Biochemist: Which surface does this nanobody cover? Its target is a UTRA domain-containing protein from Pseudonocardiaceae, possibly just one domain of it.

The target sequence is: MLTVHQVRLRHEDELMAIPEVVAVTEHENAEMPLIRVFITGRPQRARIPAVLDGYPVEVLIRRKRPF

The starting nanobody is: QVQLQESGGGLVQAGGSLTLSCAVSGLTNNNYTIGWFRQAPGKEREFVAAISWLVGSTYYTDSVKGRFTISRDNAKNTVFLQMNSLKPEDTAVYYCAAFAGVLDDDEFRAEDYDYWGQGTQVTVSS

Structure prediction before any mutation:
Amino acid sequence: MLTVHQVRLRHEDELMAIPEVVAVTEHENAEMPLIRVFITGRPQRARIPAVLDGYPVEVLIRRKRPF
Amino acid sequence: QVQLQESGGGLVQAGGSLTLSCAVSGLTNNNYTIGWFRQAPGKEREFVAAISWLVGSTYYTDSVKGRFTISRDNAKNTVFLQMNSLKPEDTAVYYCAAFAGVLDDDEFRAEDYDYWGQGTQVTVSS
Repeated sequence: MLTVHQVRLRHEDELMAIPEVVAVTEHENAEMPLIRVFITGRPQRARIPAVLDGYPVEVLIRRKRPF
Repeated sequence: QVQLQESGGGLVQAGGSLTLSCAVSGLTNNNYTIGWFRQAPGKEREFVAAISWLVGSTYYTDSVKGRFTISRDNAKNTVFLQMNSLKPEDTAVYYCAAFAGVLDDDEFRAEDYDYWGQGTQVTVSS
């Protein structure tokens, strides 16, 4: 079974190719390792997978501030 | 479609405790934030607490830290708000709300939430 770090490396380029995606990271937590995908805009538009190679994907919305 | 139903409101004396529940249905995945907002008469709806559905990360407005605890039971599709040490200024209609995703900042604004319950009244008497 791949580690969450290996899974991030495997999928990072394809995720970063999605126009709304601005960053991809992993979170190593003893209870719930996961991939974090940071986007601008709405999650429905970005069509981010909910699971990658058995790891949950958390989608975080990064808002642009006017100042 | 996401639907939210609050329950557990009522009348309680200052210093008392109350538990609100929010029954959640229609989530299309686990990437939602469920939050509690409240609105006192003549005031704007204000953020109280939120929890991420997937990770369980919790967030609180400063005035309720140490008194209120948000939690979730994903098997029962329910979010809870345990309110302790209640004060008269906690009197408000409490709303459960849902946002698709997790905000990457500290600002929890009502206009960001797409789905809302009908509210439950909490009244704290002195």

Structural biologist: It covers the target's strand from P56 to I61 and the following loop, with R62 and R63. The binder's CDR3 pairs backbone to backbone with that strand, while CDR1 and CDR2 sit near the target's E58. Numbering is sequential along each chain, with no antibody scheme. Every structure and outcome here is computed, and none has been confirmed by experiment.

Biochemist: What happens with L to K at position 54 and R to Y at position 109?

Structural biologist: That mutant is predicted to bind much more weakly. In the parent sequence, our best so far, CDR2's L54 rests against the target's M32, P56 and E58, and CDR3's R109 lies near the like-charged target R63. The mutant has no reliable placement, and neither mutation can be blamed alone.

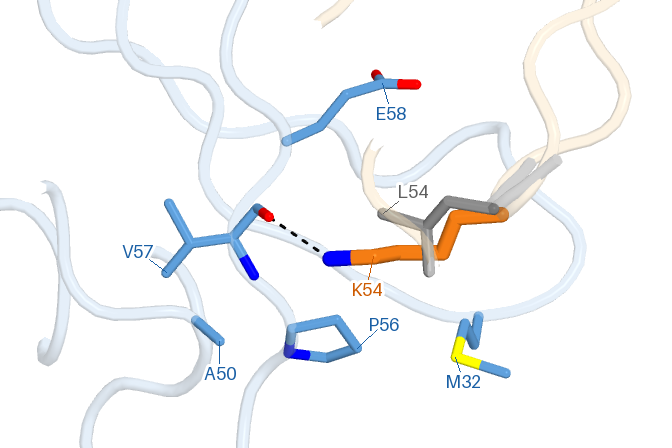
L to K at position 54 is shown near target M32, P56 and E58, with the old side chain gray, the new one orange and target residues blue. Dashes in these pictures mark polar contacts in a single prediction; the text follows the consensus of the predictions, so the two can differ.

Biochemist: And D to T at position 114?

Structural biologist: It is expected to enhance affinity and is carried forward. Neither residue at this CDR3 position keeps a steady hold on the target, so contacts don't explain the gain.

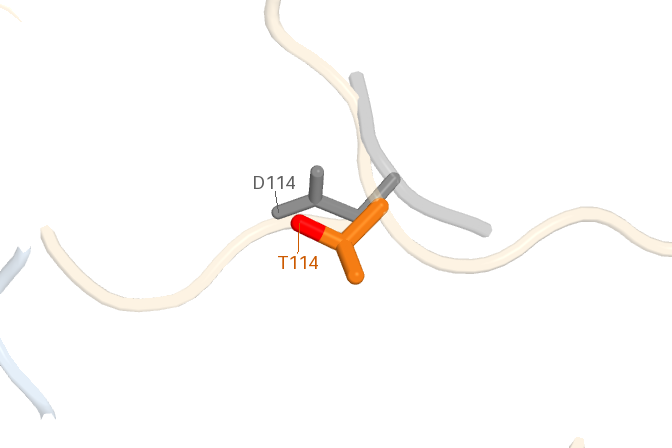
D to T at position 114 is shown, with no target residue close enough to draw.

Biochemist: What about A to Q at position 100 with V to S at position 102?

Structural biologist: Together they are predicted to stabilize the complex, and both join the parent sequence. In CDR3, A100 lies against the target's P43; Q100 does too, and also hydrogen-bonds to the target's Q44. S102 keeps valine's backbone bonds to target V59 and I61, adding a hydrogen bond to E58 and contact with L60. The new polar bonds may outweigh some contacts lost by the binder's N31 and L54, but the credit can't be divided.

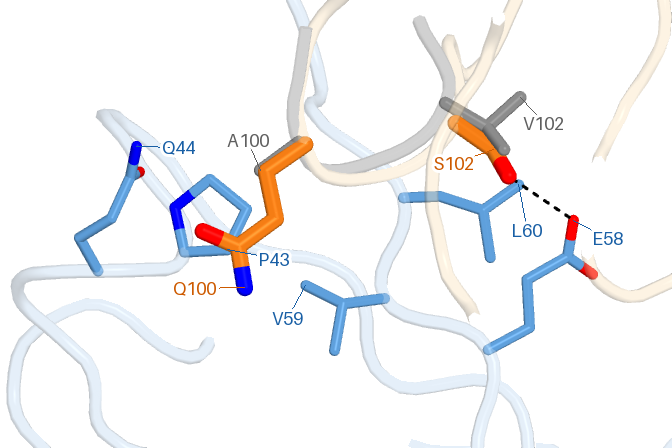
A to Q at position 100 and V to S at position 102 appear with target P43, Q44, E58 and L60.

Biochemist: How does I to M at position 34 fare?

Structural biologist: This mutant is predicted to bind more tightly and becomes the parent sequence. Neither CDR1 residue makes lasting target contact. Elsewhere, the binder's E107 gains a salt bridge to target R65, and its R109 stops packing against target R63, so any effect is presumably indirect.

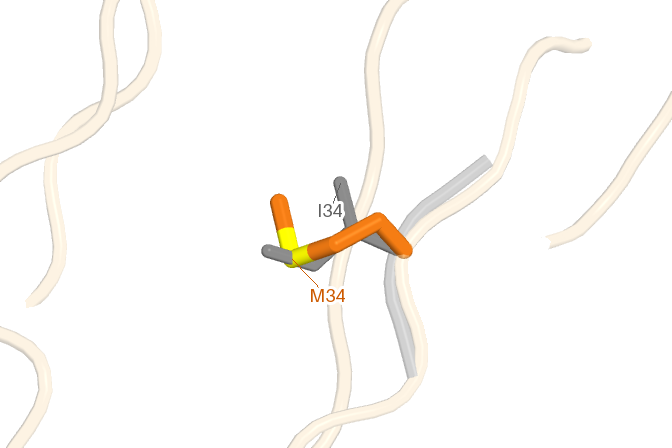
I to M at position 34 is shown, with no target residue in range.

Biochemist: Take R to K at position 109 with D to T at position 112.

Structural biologist: The pair is expected to hurt greatly. The binder's D112 forms a salt bridge with target R63 and a backbone hydrogen bond with R42. Lysine keeps the positive charge at 109, whereas threonine removes the negative one at 112. I suspect the latter, but the mutations come together and the mutant can't be placed with confidence.

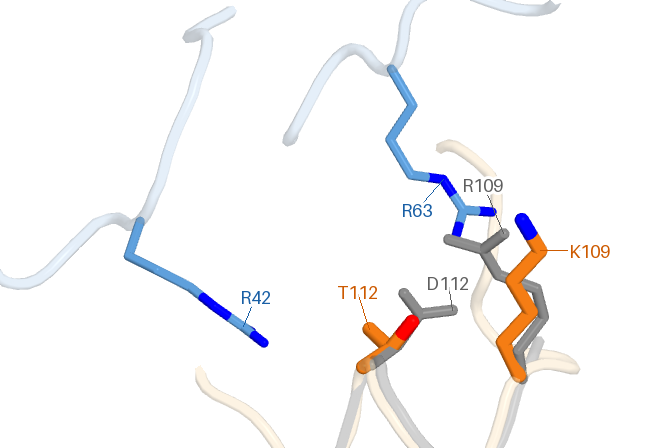
R to K at position 109 and D to T at position 112 are laid onto the parent's pose beside target R42 and R63.

Biochemist: And S to I at position 102 with T to D at position 114?

Structural biologist: They are predicted to destabilize the complex severely, leaving no trustworthy arrangement. Isoleucine lacks the hydroxyl that serine offers the target's E58, and aspartate undoes the earlier mutation at 114, where threonine grazes the target's R42. Either could contribute.

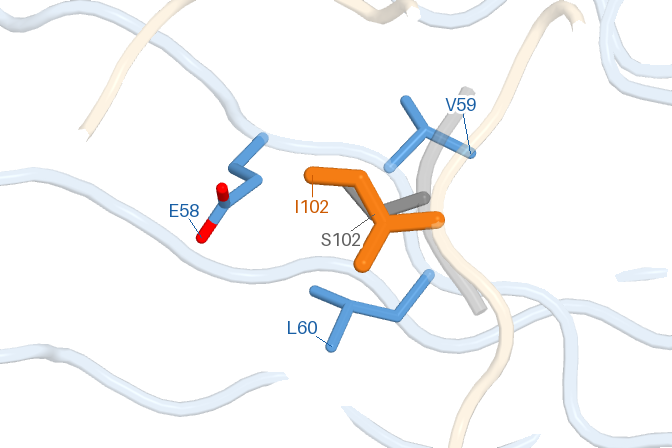
S to I at position 102 is shown with target E58, V59 and L60.

Biochemist: What does A to E at position 110 do?

Structural biologist: Predicted affinity is about unchanged, so the parent sequence keeps alanine. Neither side chain at this CDR3 site consistently reaches the target.

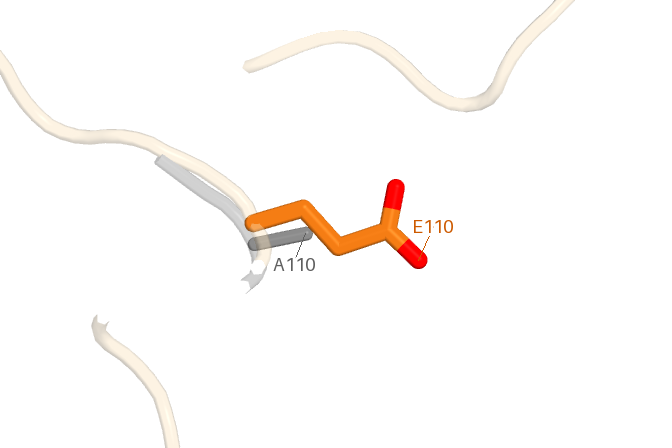
A to E at position 110 appears with no target residue near enough to show.

Biochemist: What about D to Q at position 112?

Structural biologist: It is expected to reduce affinity sharply. Glutamine only brushes the target's I61 and R63, losing the R63 salt bridge and the backbone bond to R42. The binder's S102 also loses packing, and its E107 a salt bridge. This suggests that the acid at 112 helps seat the wider CDR3 loop.

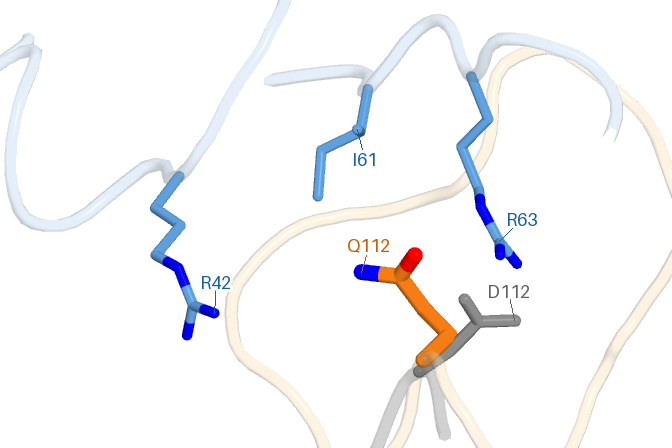
D to Q at position 112 is shown with target R42, I61 and R63.

Biochemist: And S to E at position 102?

Structural biologist: That mutant is predicted to bind far more weakly. The backbone pairing survives, and the binder's D104 gains contact with target L60, but the hydrogen bond to target E58 gives way to two neighboring negative charges. Repulsion is the likely cost.

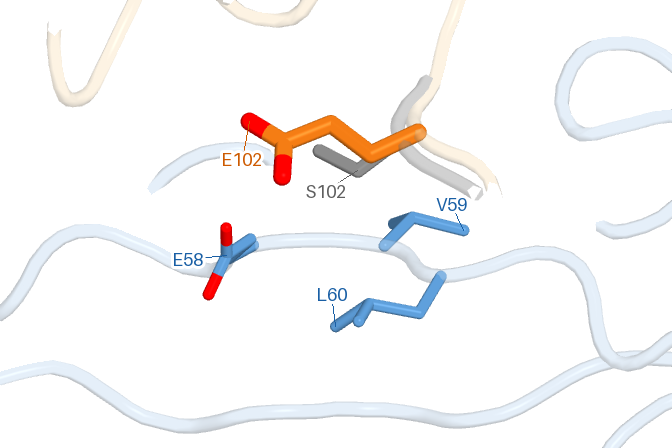
S to E at position 102 appears beside target E58, V59 and L60.

Biochemist: How about N to G at position 31?

Structural biologist: It is expected to hurt badly. CDR1's N31 leans on the target's E58 and hydrogen-bonds to the backbone of V59; glycine does neither. The binder's Q100 also loses target P43, and its D112 loses target R42, although its L54 regains target P56. Asparagine seems to anchor CDR1 to the strand.

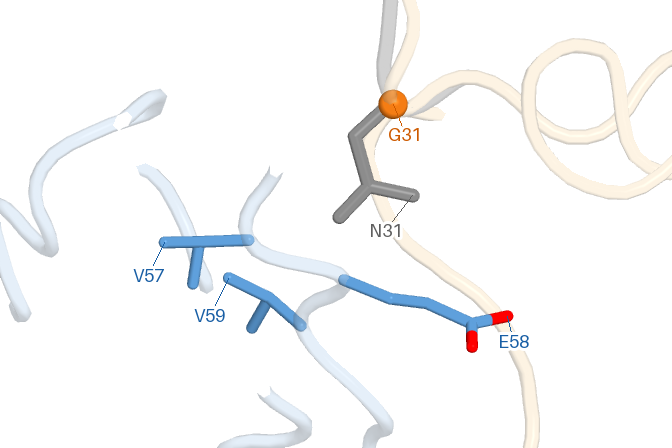
N to G at position 31 is shown with target V57, E58 and V59.

Biochemist: What comes of G to E at position 101 with T to P at position 114?

Structural biologist: They are predicted to destabilize the complex greatly, with no dependable binding mode. CDR3's G101 skims the target's P43 and V59, where glutamate might not fit, while proline could distort the loop's base. Their effects can't be separated.

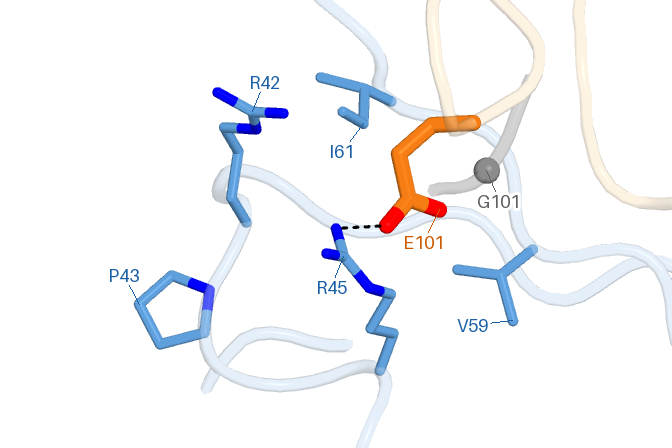
G to E at position 101 appears among target R42, P43, V59 and I61.

Biochemist: And E to D at position 107?

Structural biologist: It is expected to make little difference, and glutamate stays. The shorter acid keeps this CDR3 residue's backbone bond to target R63, while its salt bridge moves from R65 to R63, apparently an even trade.

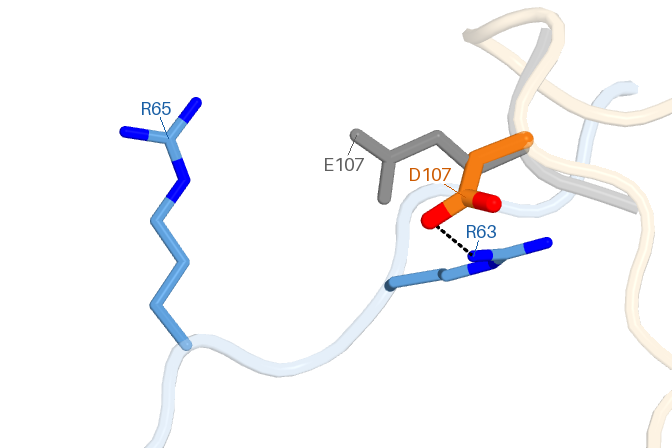
E to D at position 107 is shown with target R63 and R65.

Biochemist: What about G to K at position 101 with Y to N at position 115?

Structural biologist: This mutant is predicted to bind much more weakly, and its placement is uncertain. Both original CDR3 residues make only light contact, G101 with target P43 and V59, and Y115 with target Q44. Crowding at 101 is plausible, but losing the aromatic ring may also matter.

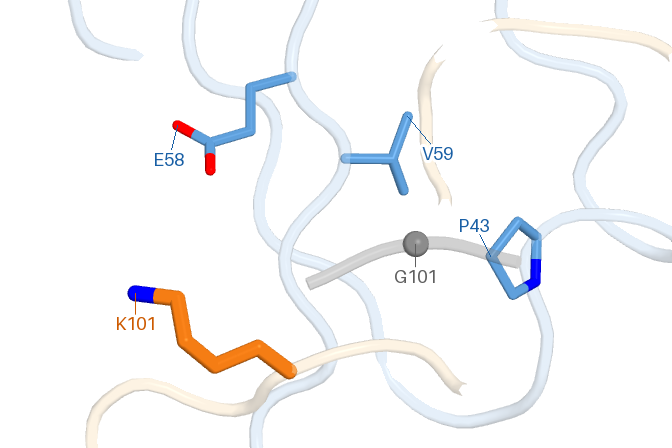
G to K at position 101 is laid onto the parent's pose near target P43, E58 and V59.

Biochemist: How does D to V at position 112 do?

Structural biologist: It is expected to reduce affinity steeply, and no convincing complex emerges. Like threonine and glutamine, valine has no charge to pair with the target's R63, which again points to a need for the acid.

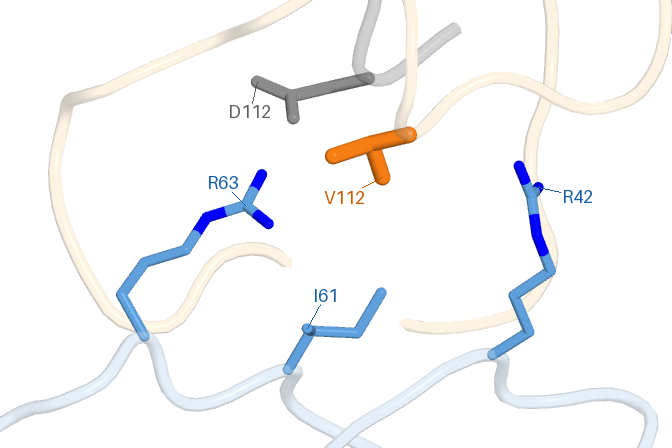
D to V at position 112 appears with target R42, I61 and R63.

Biochemist: And V to K at position 55?

Structural biologist: That is predicted to destabilize the complex strongly. CDR2's V55 has only glancing contact with the target's L34 and E58, and the mutant has no reliable pose, so the contacts leave this unexplained.

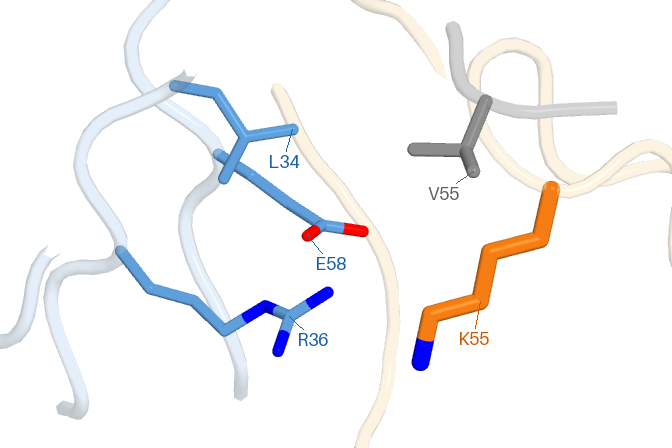
V to K at position 55 is shown near target L34, R36 and E58.

Biochemist: What about G to T at position 101?

Structural biologist: Even alone, it is expected to hurt greatly, with no clear docking. Glycine hardly meets the target's P43 and V59, yet every mutant replacing it fares poorly. Its small size or backbone freedom probably lets neighboring binder residues pair with the strand.

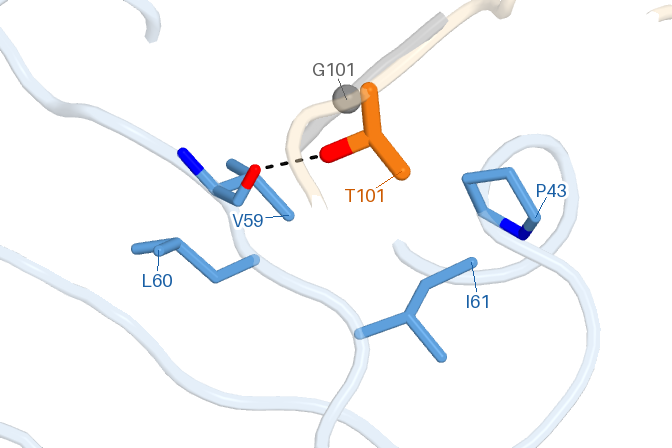
G to T at position 101 appears with target P43, V59, L60 and I61.

Biochemist: And D to A at position 105?

Structural biologist: It is expected to help, and enters the parent sequence. CDR3's D105 has a salt bridge to target R63, which alanine scarcely reaches, and the binder's E107 loses its bridge to target R65. In exchange, the binder's R109 packs against target R63, and its E111 gains a backbone hydrogen bond to target R42. Perhaps the loop settles better, with binder D112 already answering that R63 charge.

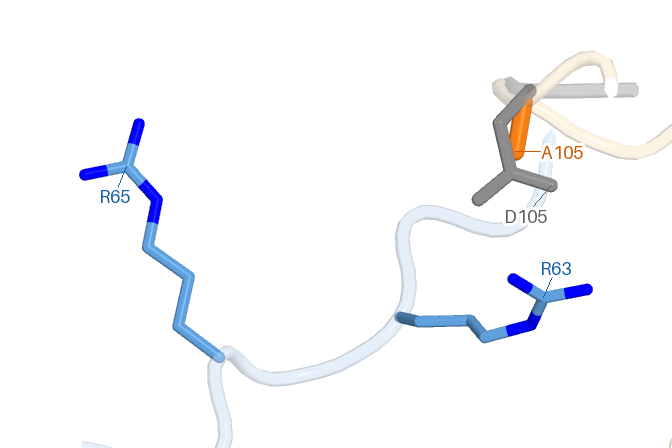
D to A at position 105 is shown with target R63 and R65.

Biochemist: What does N to K at position 31 do?

Structural biologist: The mutant is predicted to bind far more weakly and can't be positioned reliably. Long, charged lysine presumably fails to reproduce asparagine's bond to the target's V59 backbone, which glycine also loses.

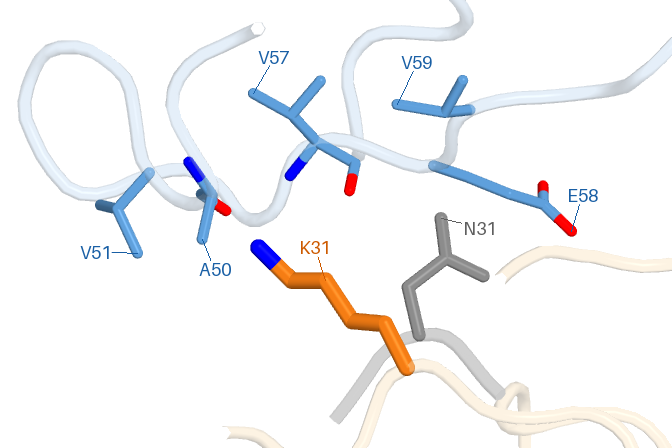
N to K at position 31 is laid onto the parent's pose beside target V57, E58 and V59.

Biochemist: And L to Y at position 54?

Structural biologist: It is expected to reduce affinity, so leucine stays. Tyrosine keeps the target's M32 but trades E58 for P56, and the nanobody shifts. The binder's F99 and L103 gain target P43, but its F99 leaves target I61 and its N31 lets go of the strand. The ring may be too bulky for the original fit.

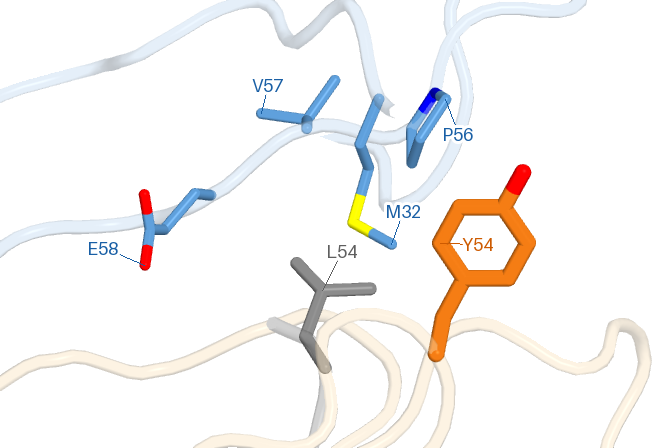
L to Y at position 54 appears with target M32, P56, V57 and E58.

Biochemist: Which design is best overall?

Structural biologist: The one combining I to M at position 34, A to Q at position 100, V to S at position 102, D to A at position 105 and D to T at position 114. It is predicted to bind much more tightly than the start, with a confidently modelled interface.

Its sequence is: QVQLQESGGGLVQAGGSLTLSCAVSGLTNNNYTMGWFRQAPGKEREFVAAISWLVGSTYYTDSVKGRFTISRDNAKNTVFLQMNSLKPEDTAVYYCAAFQGSLDADEFRAEDYTYWGQGTQVTVSS

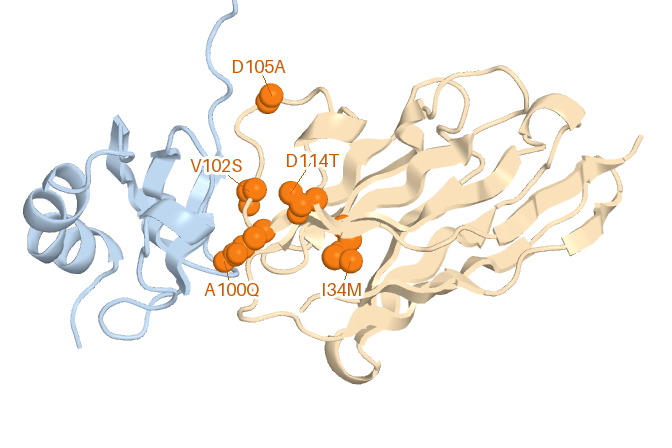
The whole final complex shows the target in pale blue and the binder in pale orange, with side chains that differ from the start as orange spheres.

Biochemist: So what does this target want from a binder?

Structural biologist: The predictions favor a CDR3 whose backbone pairs with target V59 and I61, with glycine at binder position 101 and hydrophobic F99 against target I61. As a pair, the binder's polar Q100 and small S102 suit target Q44 and E58. Acids belong where they meet the target's arginines: binder D112 at R63, and binder D104 at R62, though no mutant tests the latter. Outside CDR3, the predictions favor asparagine at 31 to reach the strand's backbone and a moderate hydrophobic side chain at 54.

They disfavor replacing the binder's N31, G101 or D112, or placing glutamate at 102, tyrosine at 54 or lysine at 55. Nor is every acid useful, since neutral residues are preferred at binder positions 105 and 114.